# How a nanobody meets a helical, charge-striped target

The target, a WXG100-family type VII secretion protein from Mycobacteriales: MAGVNADPSSLRTLRADIDRTQREIKQAIARTRGALRSAQWKDSMKDQFERELESTLRTLDAFDRNADQLKAHLDRKARELDQYLGR

The starting binder, a nanobody: EVQLVESGGGLVQAGGSLRLFCAASGFSFSFYDIAWLRQAPGKRREWVALIDLLGRTTYADSVKDRFTISRDNAKNTVSLQMNSLKPEDTAIYFCARDFASPFDLWGQGTQVTVSS

## The site

Residues are numbered sequentially along each chain. The site lies on the target's helices and mixes three kinds of chemistry. There are greasy side chains (Ile29, Leu53, Leu57, Leu60), bases (Arg23, Lys26, Arg33, Arg37) and a run of acids (Asp61, Asp64, Asp68).

The starting binder meets it with three loops. In the first, Phe31 lies among the greasy residues and Asp33 pairs with target Arg33. In the second, Leu53 and Leu54 cover the stretch around Lys26. In the third, Asp98 pairs with Arg37 and Phe99 reaches Leu53 and Leu57 of the target.

Structures and binding changes alike are a computer model's predictions; nobody has measured them here. Each variant alters the working design, meaning the best one so far.

## The first and second loops

Begin with Tyr32 in the first loop, which rests against target Leu57. Take Tyr32→Trp, one large aromatic for a larger one. Does the variant bind more tightly or more loosely than the working design?

Prediction: far more loosely. The model cannot place Trp32 dependably, so its contacts explain little. The extra bulk may be hard to fit. Tyr32 stays.

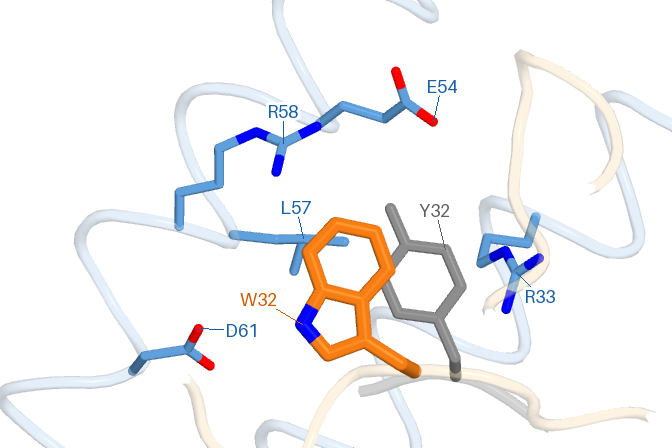
The Tyr32→Trp swap in close-up, old side chain gray, new one orange, and target residues Arg33, Glu54, Leu57, Arg58 and Asp61 blue. In every panel, a dashed line is a polar contact in that particular model; some don't hold up in repeat predictions, and the text doesn't count them.

Now two swaps together, Leu54→Ala + Ala100→Val. Leu54, in the second loop, covers target Arg23, Lys26 and Gln27; Ala100, in the third, touches Leu36 and Glu50. What does the pair do to affinity?

Prediction: it reduces it. Neither new side chain gets a trustworthy position. Alanine offers less greasy surface than leucine, a possible reason, but the pair cannot be split here. The working design is unchanged.

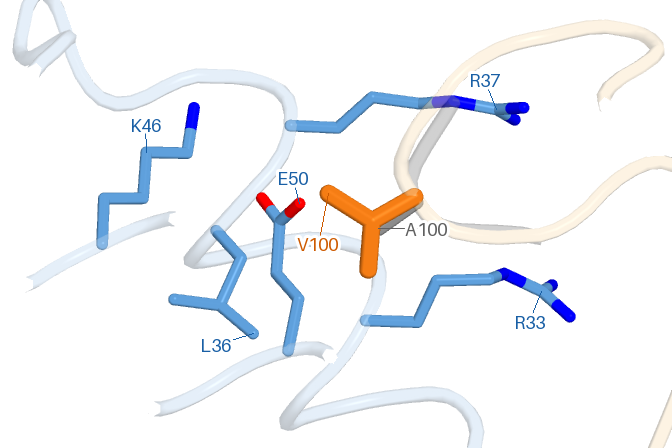
The Ala100→Val swap in close-up, with target residues Arg33, Leu36, Arg37, Lys46 and Glu50.

Return to the first loop. Ser30 hydrogen-bonds to target Asp61, close to the other acids. If we make Ser30→Arg, does the variant bind better or worse?

Prediction: better. Arg30 forms salt bridges with Asp64 and Asp68 and lies against Asp64 and Arg65. A positive charge facing a cluster of acids is the likely reason. Arg30 joins the working design.

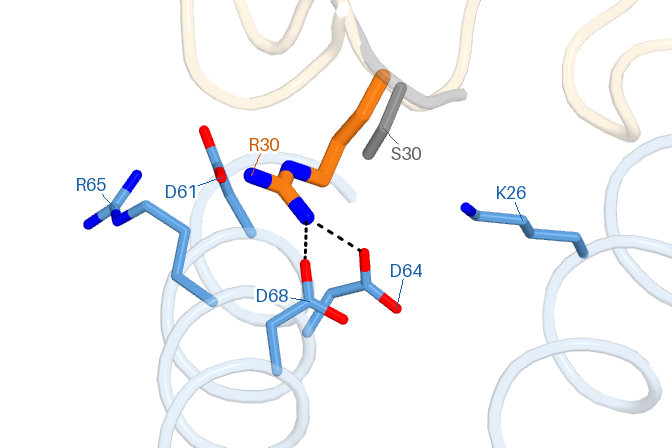
The Ser30→Arg swap in close-up, with target residues Lys26, Asp61, Asp64, Arg65 and Asp68.

What if the second loop gives up a side chain altogether? In the working design Leu54 covers Lys26 and Gln27. Would Leu54→Gly help or hurt the interaction?

Prediction: it hurts, and badly. Gly54 keeps no steady contact with the target, and the binder's Ser28 loses its hydrogen bonds to the backbone of Leu57 and Arg58. Losing leucine's greasy cover is the likely cause, and here the swap stands alone. Leu54 stays.

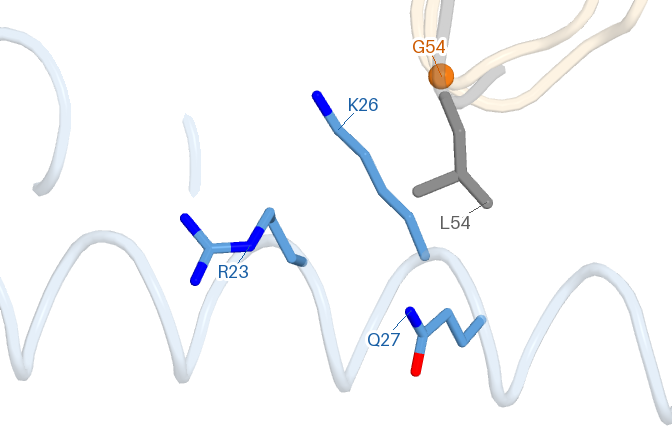
The Leu54→Gly swap in close-up, with target residues Arg23, Lys26 and Gln27.

Is any positive charge good enough at position 30? Arg30 bridges to Asp64 and Asp68 and rests on Asp64 and Arg65. How does binding shift, if at all, with Arg30→Lys?

Prediction: it shifts sharply downward. Lys30 still forms salt bridges, now with Asp61 and Asp64, but the one to Asp68 and the packing are gone. Leu53 and Leu54 gain contact with target Ala30, and Asp98 gains a backbone hydrogen bond to Arg33, evidently without making up the difference. Charge alone seems not to replace arginine's wider contact. Arg30 stays.

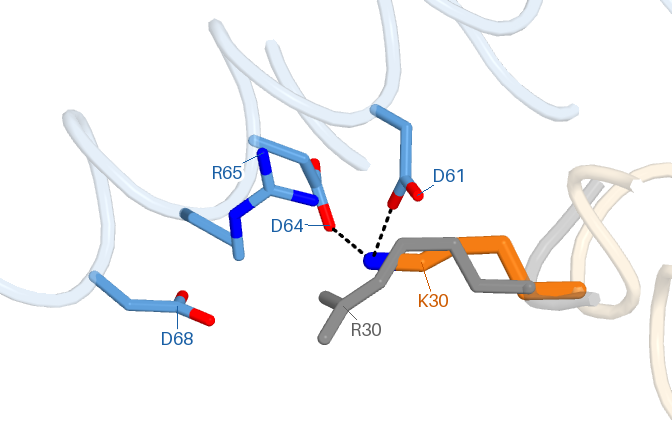
The Arg30→Lys swap in close-up, with target residues Asp61, Asp64, Arg65 and Asp68.

Try an aromatic there instead, with a second change in the third loop: Arg30→Tyr + Pro102→Gln. Arg30 has the acid contacts just described, while Pro102 only grazes Arg37. Is binding tighter or looser?

Prediction: far looser. Neither new residue has a reliable pose. Tyrosine lacks the positive charge that faced the acids, which may matter most, though the two swaps were not separated. Both old residues stay.

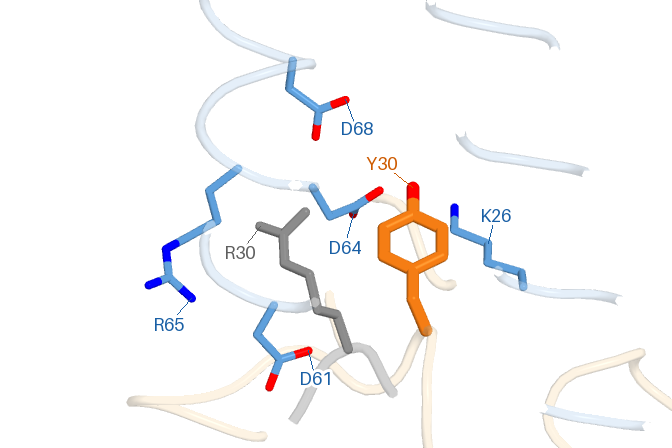
The Arg30→Tyr swap in close-up, with target residues Lys26, Asp61, Asp64, Arg65 and Asp68.

## The greasy middle

Phe99, in the third loop, sits against target Ile29, Arg33, Leu53 and Leu57, and its backbone hydrogen-bonds to Arg37. Leu54 covers Lys26 and Gln27. What does trimming both, Leu54→Ala + Phe99→Val, do to affinity?

Prediction: it lowers it severely. The model is unsure where either smaller side chain goes. Less greasy surface at two places is a reasonable inference, with the blame undivided. The working design holds.

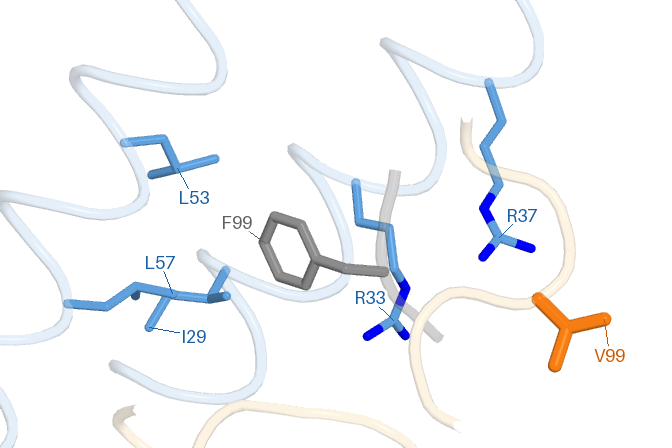
The Phe99→Val swap in close-up, the variant laid onto the earlier design's pose, with target residues Ile29, Arg33, Arg37, Leu53 and Leu57.

Next comes Leu53→Glu + Arg97→Lys. The binder's Leu53 lies on target Lys26 and Ile29; Arg97, in the third loop, comes only fleetingly near Glu54. Is this variant better or worse?

Prediction: much worse. Both replacements are poorly placed in the model. A charged glutamate is a poor match for greasy Ile29, which may be part of the answer, but the swaps came as a pair. Leu53 and Arg97 remain.

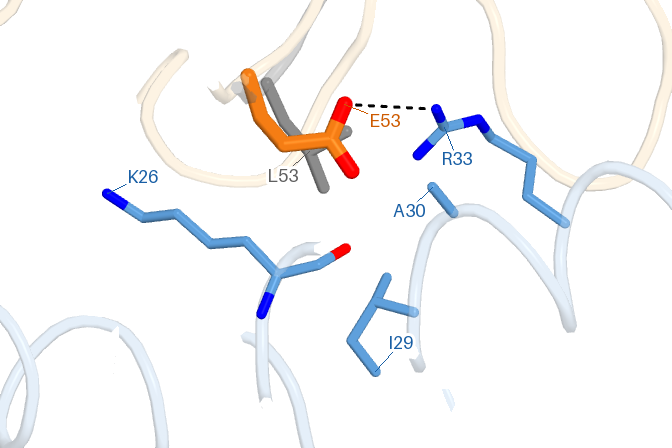
The Leu53→Glu swap in close-up, with target residues Lys26, Ile29, Ala30 and Arg33.

We have seen position 32 grow; now let it shrink. Tyr32 still rests on target Leu57. Would Tyr32→Ser help or hurt?

Prediction: it helps. Ser32 has only a light touch on Arg33, yet its neighbors gain: Phe31 reaches Ile25, Ser28 hydrogen-bonds to Asp61, and Asp98's backbone bonds to Arg33. Ser28 does lose its bond to the backbone of Arg58. Perhaps a small residue lets the surroundings settle better. Ser32 joins the working design.

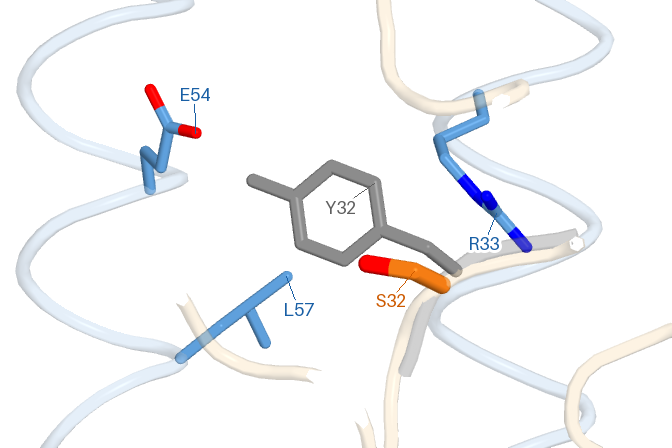
The Tyr32→Ser swap in close-up, with target residues Arg33, Glu54 and Leu57.

Could an aromatic serve at position 54? The variant is Phe27→His + Leu54→Tyr. Phe27, in the first loop, barely meets Glu54; Leu54 covers Arg23, Lys26 and Gln27. How does binding shift?

Prediction: strongly downward. Tyr54 keeps Lys26 and Gln27 but loses Arg23, and His27 merely brushes Arg58. Ser28's bond to the backbone of Leu57 and Asp98's backbone bond to Arg33 also vanish. These losses fit the result, but cannot be assigned to one swap. Phe27 and Leu54 stay.

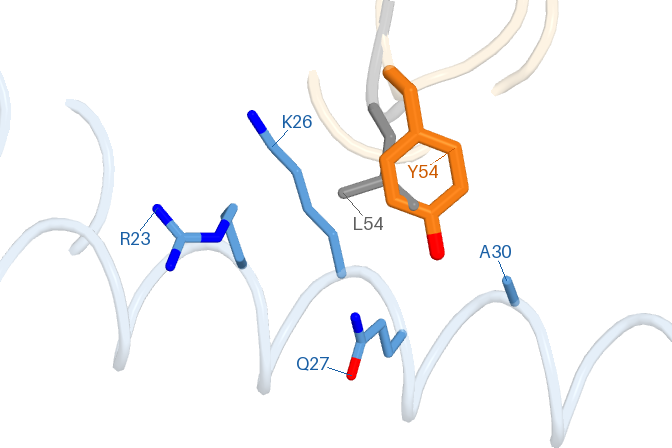
The Leu54→Tyr swap in close-up, with target residues Arg23, Lys26, Gln27 and Ala30.

## The third loop and the arginines

Asp98 has a salt bridge with Arg37 and a backbone hydrogen bond to Arg33. Phe99 packs against Arg33, Glu54 and Leu57, with a backbone bond to Arg37. Replace both: Asp98→Leu + Phe99→Leu. Tighter or looser?

Prediction: neither; it binds about as well. Leu98 lies on Arg37 and Leu99 on Arg33, both with backbone bonds to the arginines. Arg97's salt bridge with Glu54 is lost, while Asp33 picks up one with Arg37. That new bridge may offset the missing Asp98. With no gain, the working design is kept.

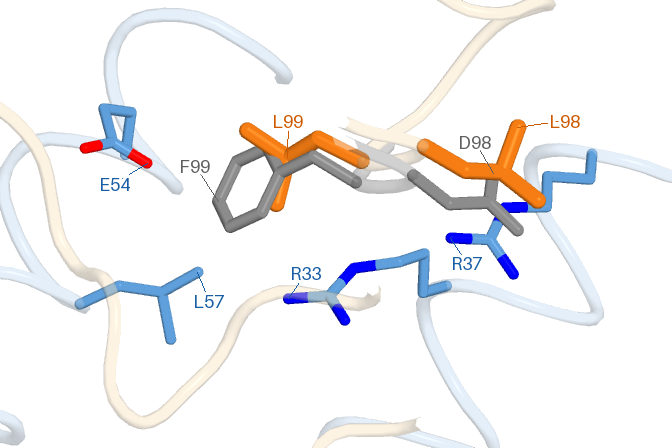
The Asp98→Leu and Phe99→Leu swaps in close-up, with target residues Arg33, Arg37, Glu54 and Leu57.

Consider Arg30→Ser + Leu54→Met. Arg30 holds Asp64 and Asp68 by salt bridges and packs against Asp61, Asp64 and Arg65; Leu54 covers Arg23, Lys26 and Gln27. What happens to affinity?

Prediction: it falls steeply. Met54 touches the same three residues as leucine did. Ser30 keeps only Asp64, through a hydrogen bond and packing. Loss of the positive charge is a likely contributor, though methionine's share is unknown. Arg30 and Leu54 stay.

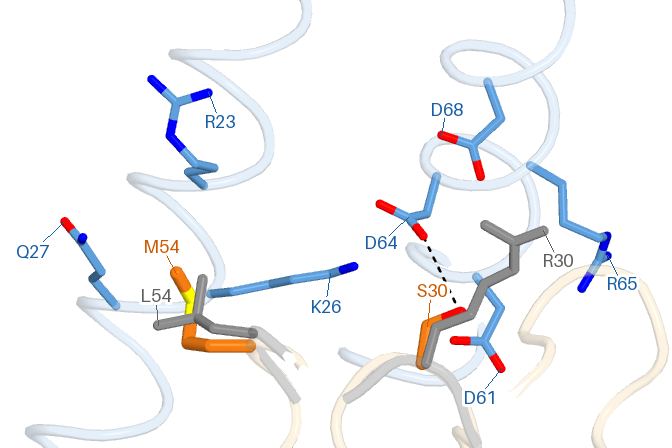
The Arg30→Ser and Leu54→Met swaps in close-up, with target residues Arg23, Lys26, Gln27, Asp61, Asp64, Arg65 and Asp68.

Valine returns at position 100, with a different partner: Ala100→Val + Ser101→Thr. Ala100 lies against target Glu50, and Ser101 hardly reaches it. Better or worse?

Prediction: better. Val100 now packs against Arg33, Leu36 and Glu50, and its backbone bonds to Arg37. Thr101 has no steady contact, and Asp104 comes uncomfortably near Glu54, acid beside acid. Valine's larger greasy surface may explain the gain, but threonine came with it. Both enter the working design.

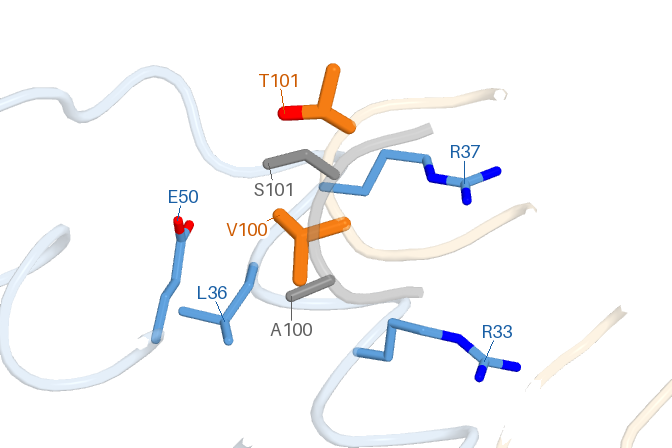
The Ala100→Val and Ser101→Thr swaps in close-up, with target residues Arg33, Leu36, Arg37 and Glu50.

How about close relatives, Asp98→Glu + Phe99→Tyr? Asp98 bridges to Arg37; Phe99 packs on Arg33, Glu54 and Leu57 and has its backbone bond to Arg37. Would this help or hurt?

Prediction: neither, really. Glu98 keeps the bridge, and Tyr99 keeps Glu54 and Leu57. Both gain backbone bonds to Arg33, but Arg97 loses its bridge to Glu54 and Val100 its backbone bond to Arg37. Keeping acid and aromatic character probably preserves most of the fit. The working design is unchanged.

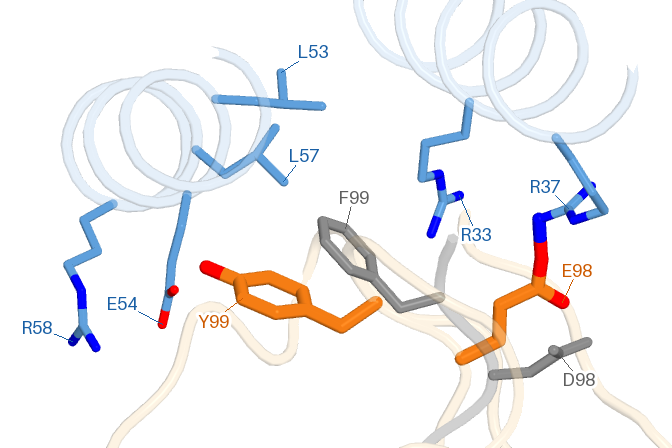
The Asp98→Glu and Phe99→Tyr swaps in close-up, with target residues Arg33, Arg37, Leu53, Glu54, Leu57 and Arg58.

## The first loop beside the acids

Here are two small residues made smaller still, Ser28→Gly + Ser32→Ala. Ser28 hydrogen-bonds to Asp61 and to the backbone of Leu57; Ser32 just brushes Arg33. How does binding shift?

Prediction: upward. Gly28 only skims the target and Ala32 has no steady contact. Elsewhere, Arg30 gains a hydrogen bond to the backbone of Asp64, and Phe99's backbone one to Arg33, while the binder's Leu53 lets go of Ile29. With gains and losses mixed, the contacts do not clearly explain the improvement. Both swaps are carried forward.

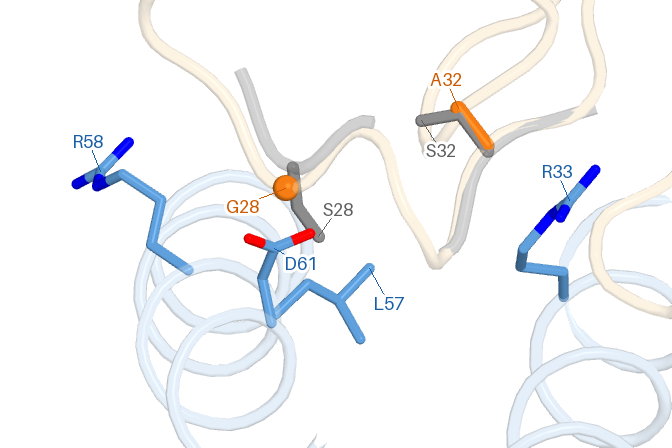
The Ser28→Gly and Ser32→Ala swaps in close-up, with target residues Arg33, Leu57, Arg58 and Asp61.

Now Arg30→Ser + Leu53→Ile. Arg30 bridges to Asp64 and Asp68 and packs along the acids; Leu53 rests on Lys26. Tighter or looser than the working design?

Prediction: looser. Ile53 still covers Lys26, but Ser30 keeps only hydrogen bonds to Asp61. A new backbone bond from Asn73 to Arg65 does not appear to compensate. Losing the positive charge is again a plausible reason, though the swaps were paired. Arg30 and Leu53 stay.

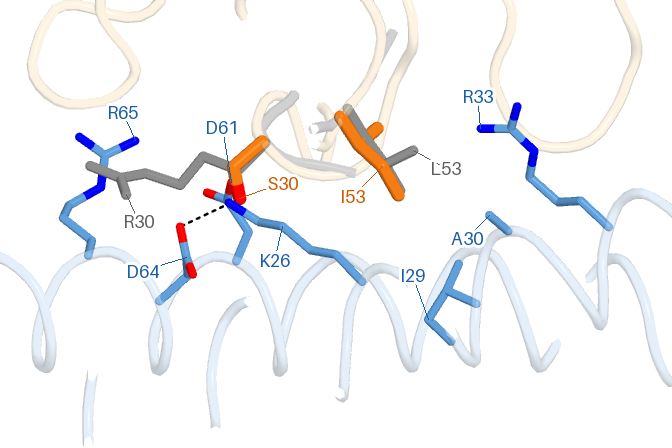
The Arg30→Ser and Leu53→Ile swaps in close-up, with target residues Lys26, Ile29, Ala30, Arg33, Asp61, Asp64 and Arg65.

Finally, Asp33→Asn + Phe99→Leu. Asp33 has a salt bridge with target Arg33; Phe99 packs on Glu54 and Leu57, with backbone bonds to Arg33 and Arg37. What does the pair do to affinity?

Prediction: it leaves it about the same. Asn33 barely meets Arg33, and Leu99 loses the bond to Arg37 but still covers Glu54 and Leu57. Asp104 no longer crowds Glu54, and that relief may balance the lost bridge. The working design stands.

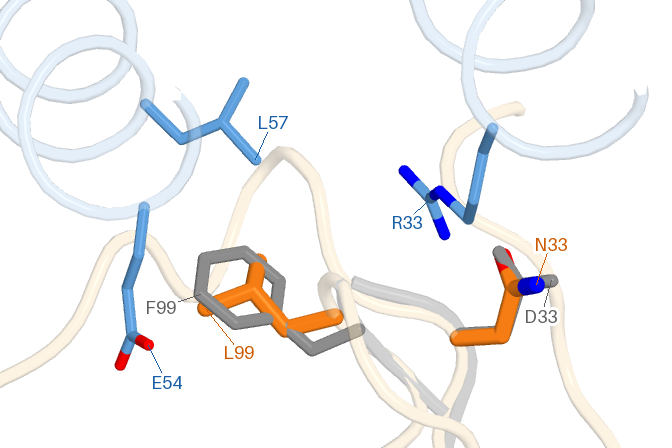
The Asp33→Asn and Phe99→Leu swaps in close-up, with target residues Arg33, Glu54 and Leu57.

The best design overall is therefore the one carrying Gly28, Arg30, Ala32, Val100 and Thr101, predicted to bind far better than the start: EVQLVESGGGLVQAGGSLRLFCAASGFGFRFADIAWLRQAPGKRREWVALIDLLGRTTYADSVKDRFTISRDNAKNTVSLQMNSLKPEDTAIYFCARDFVTPFDLWGQGTQVTVSS

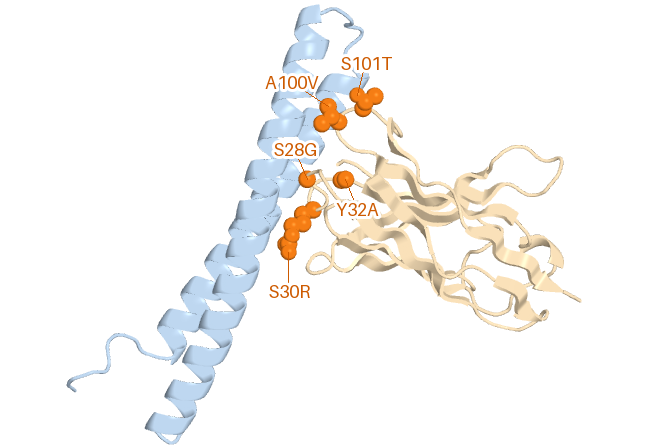
The whole final complex, target pale blue and binder pale orange, with the side chains that differ from the start as orange spheres.

## What this target wants from a binder

The predictions favor an arginine at position 30, facing Asp61, Asp64 and Asp68. Lysine alone falls far short, and serine or tyrosine does poorly in every pairing tried. Position 54 favors leucine over Arg23, Lys26 and Gln27. Glycine alone is strongly disfavored, and alanine, tyrosine and methionine appear only in weaker pairs. Leucine also looks the safer choice at 53, on less certain evidence.

Position 32 favors something small: serine alone helps, and alanine arrives in an improved pair, whereas tryptophan is strongly disfavored. Glycine at 28 and valine at 100 also belong to improved pairs, so their own shares remain open.

The third loop is more forgiving. Position 99 seems to need a sizeable greasy or aromatic side chain; leucine and tyrosine hold level in their pairs, while valine appears in a much weaker one. Acids at 33 and 98 suit Arg33 and Arg37, yet paired variants without one or the other are predicted to bind about as well.

What to avoid, then, is giving up the positive charge beside the acids, stripping the greasy cover near Lys26, or crowding position 32.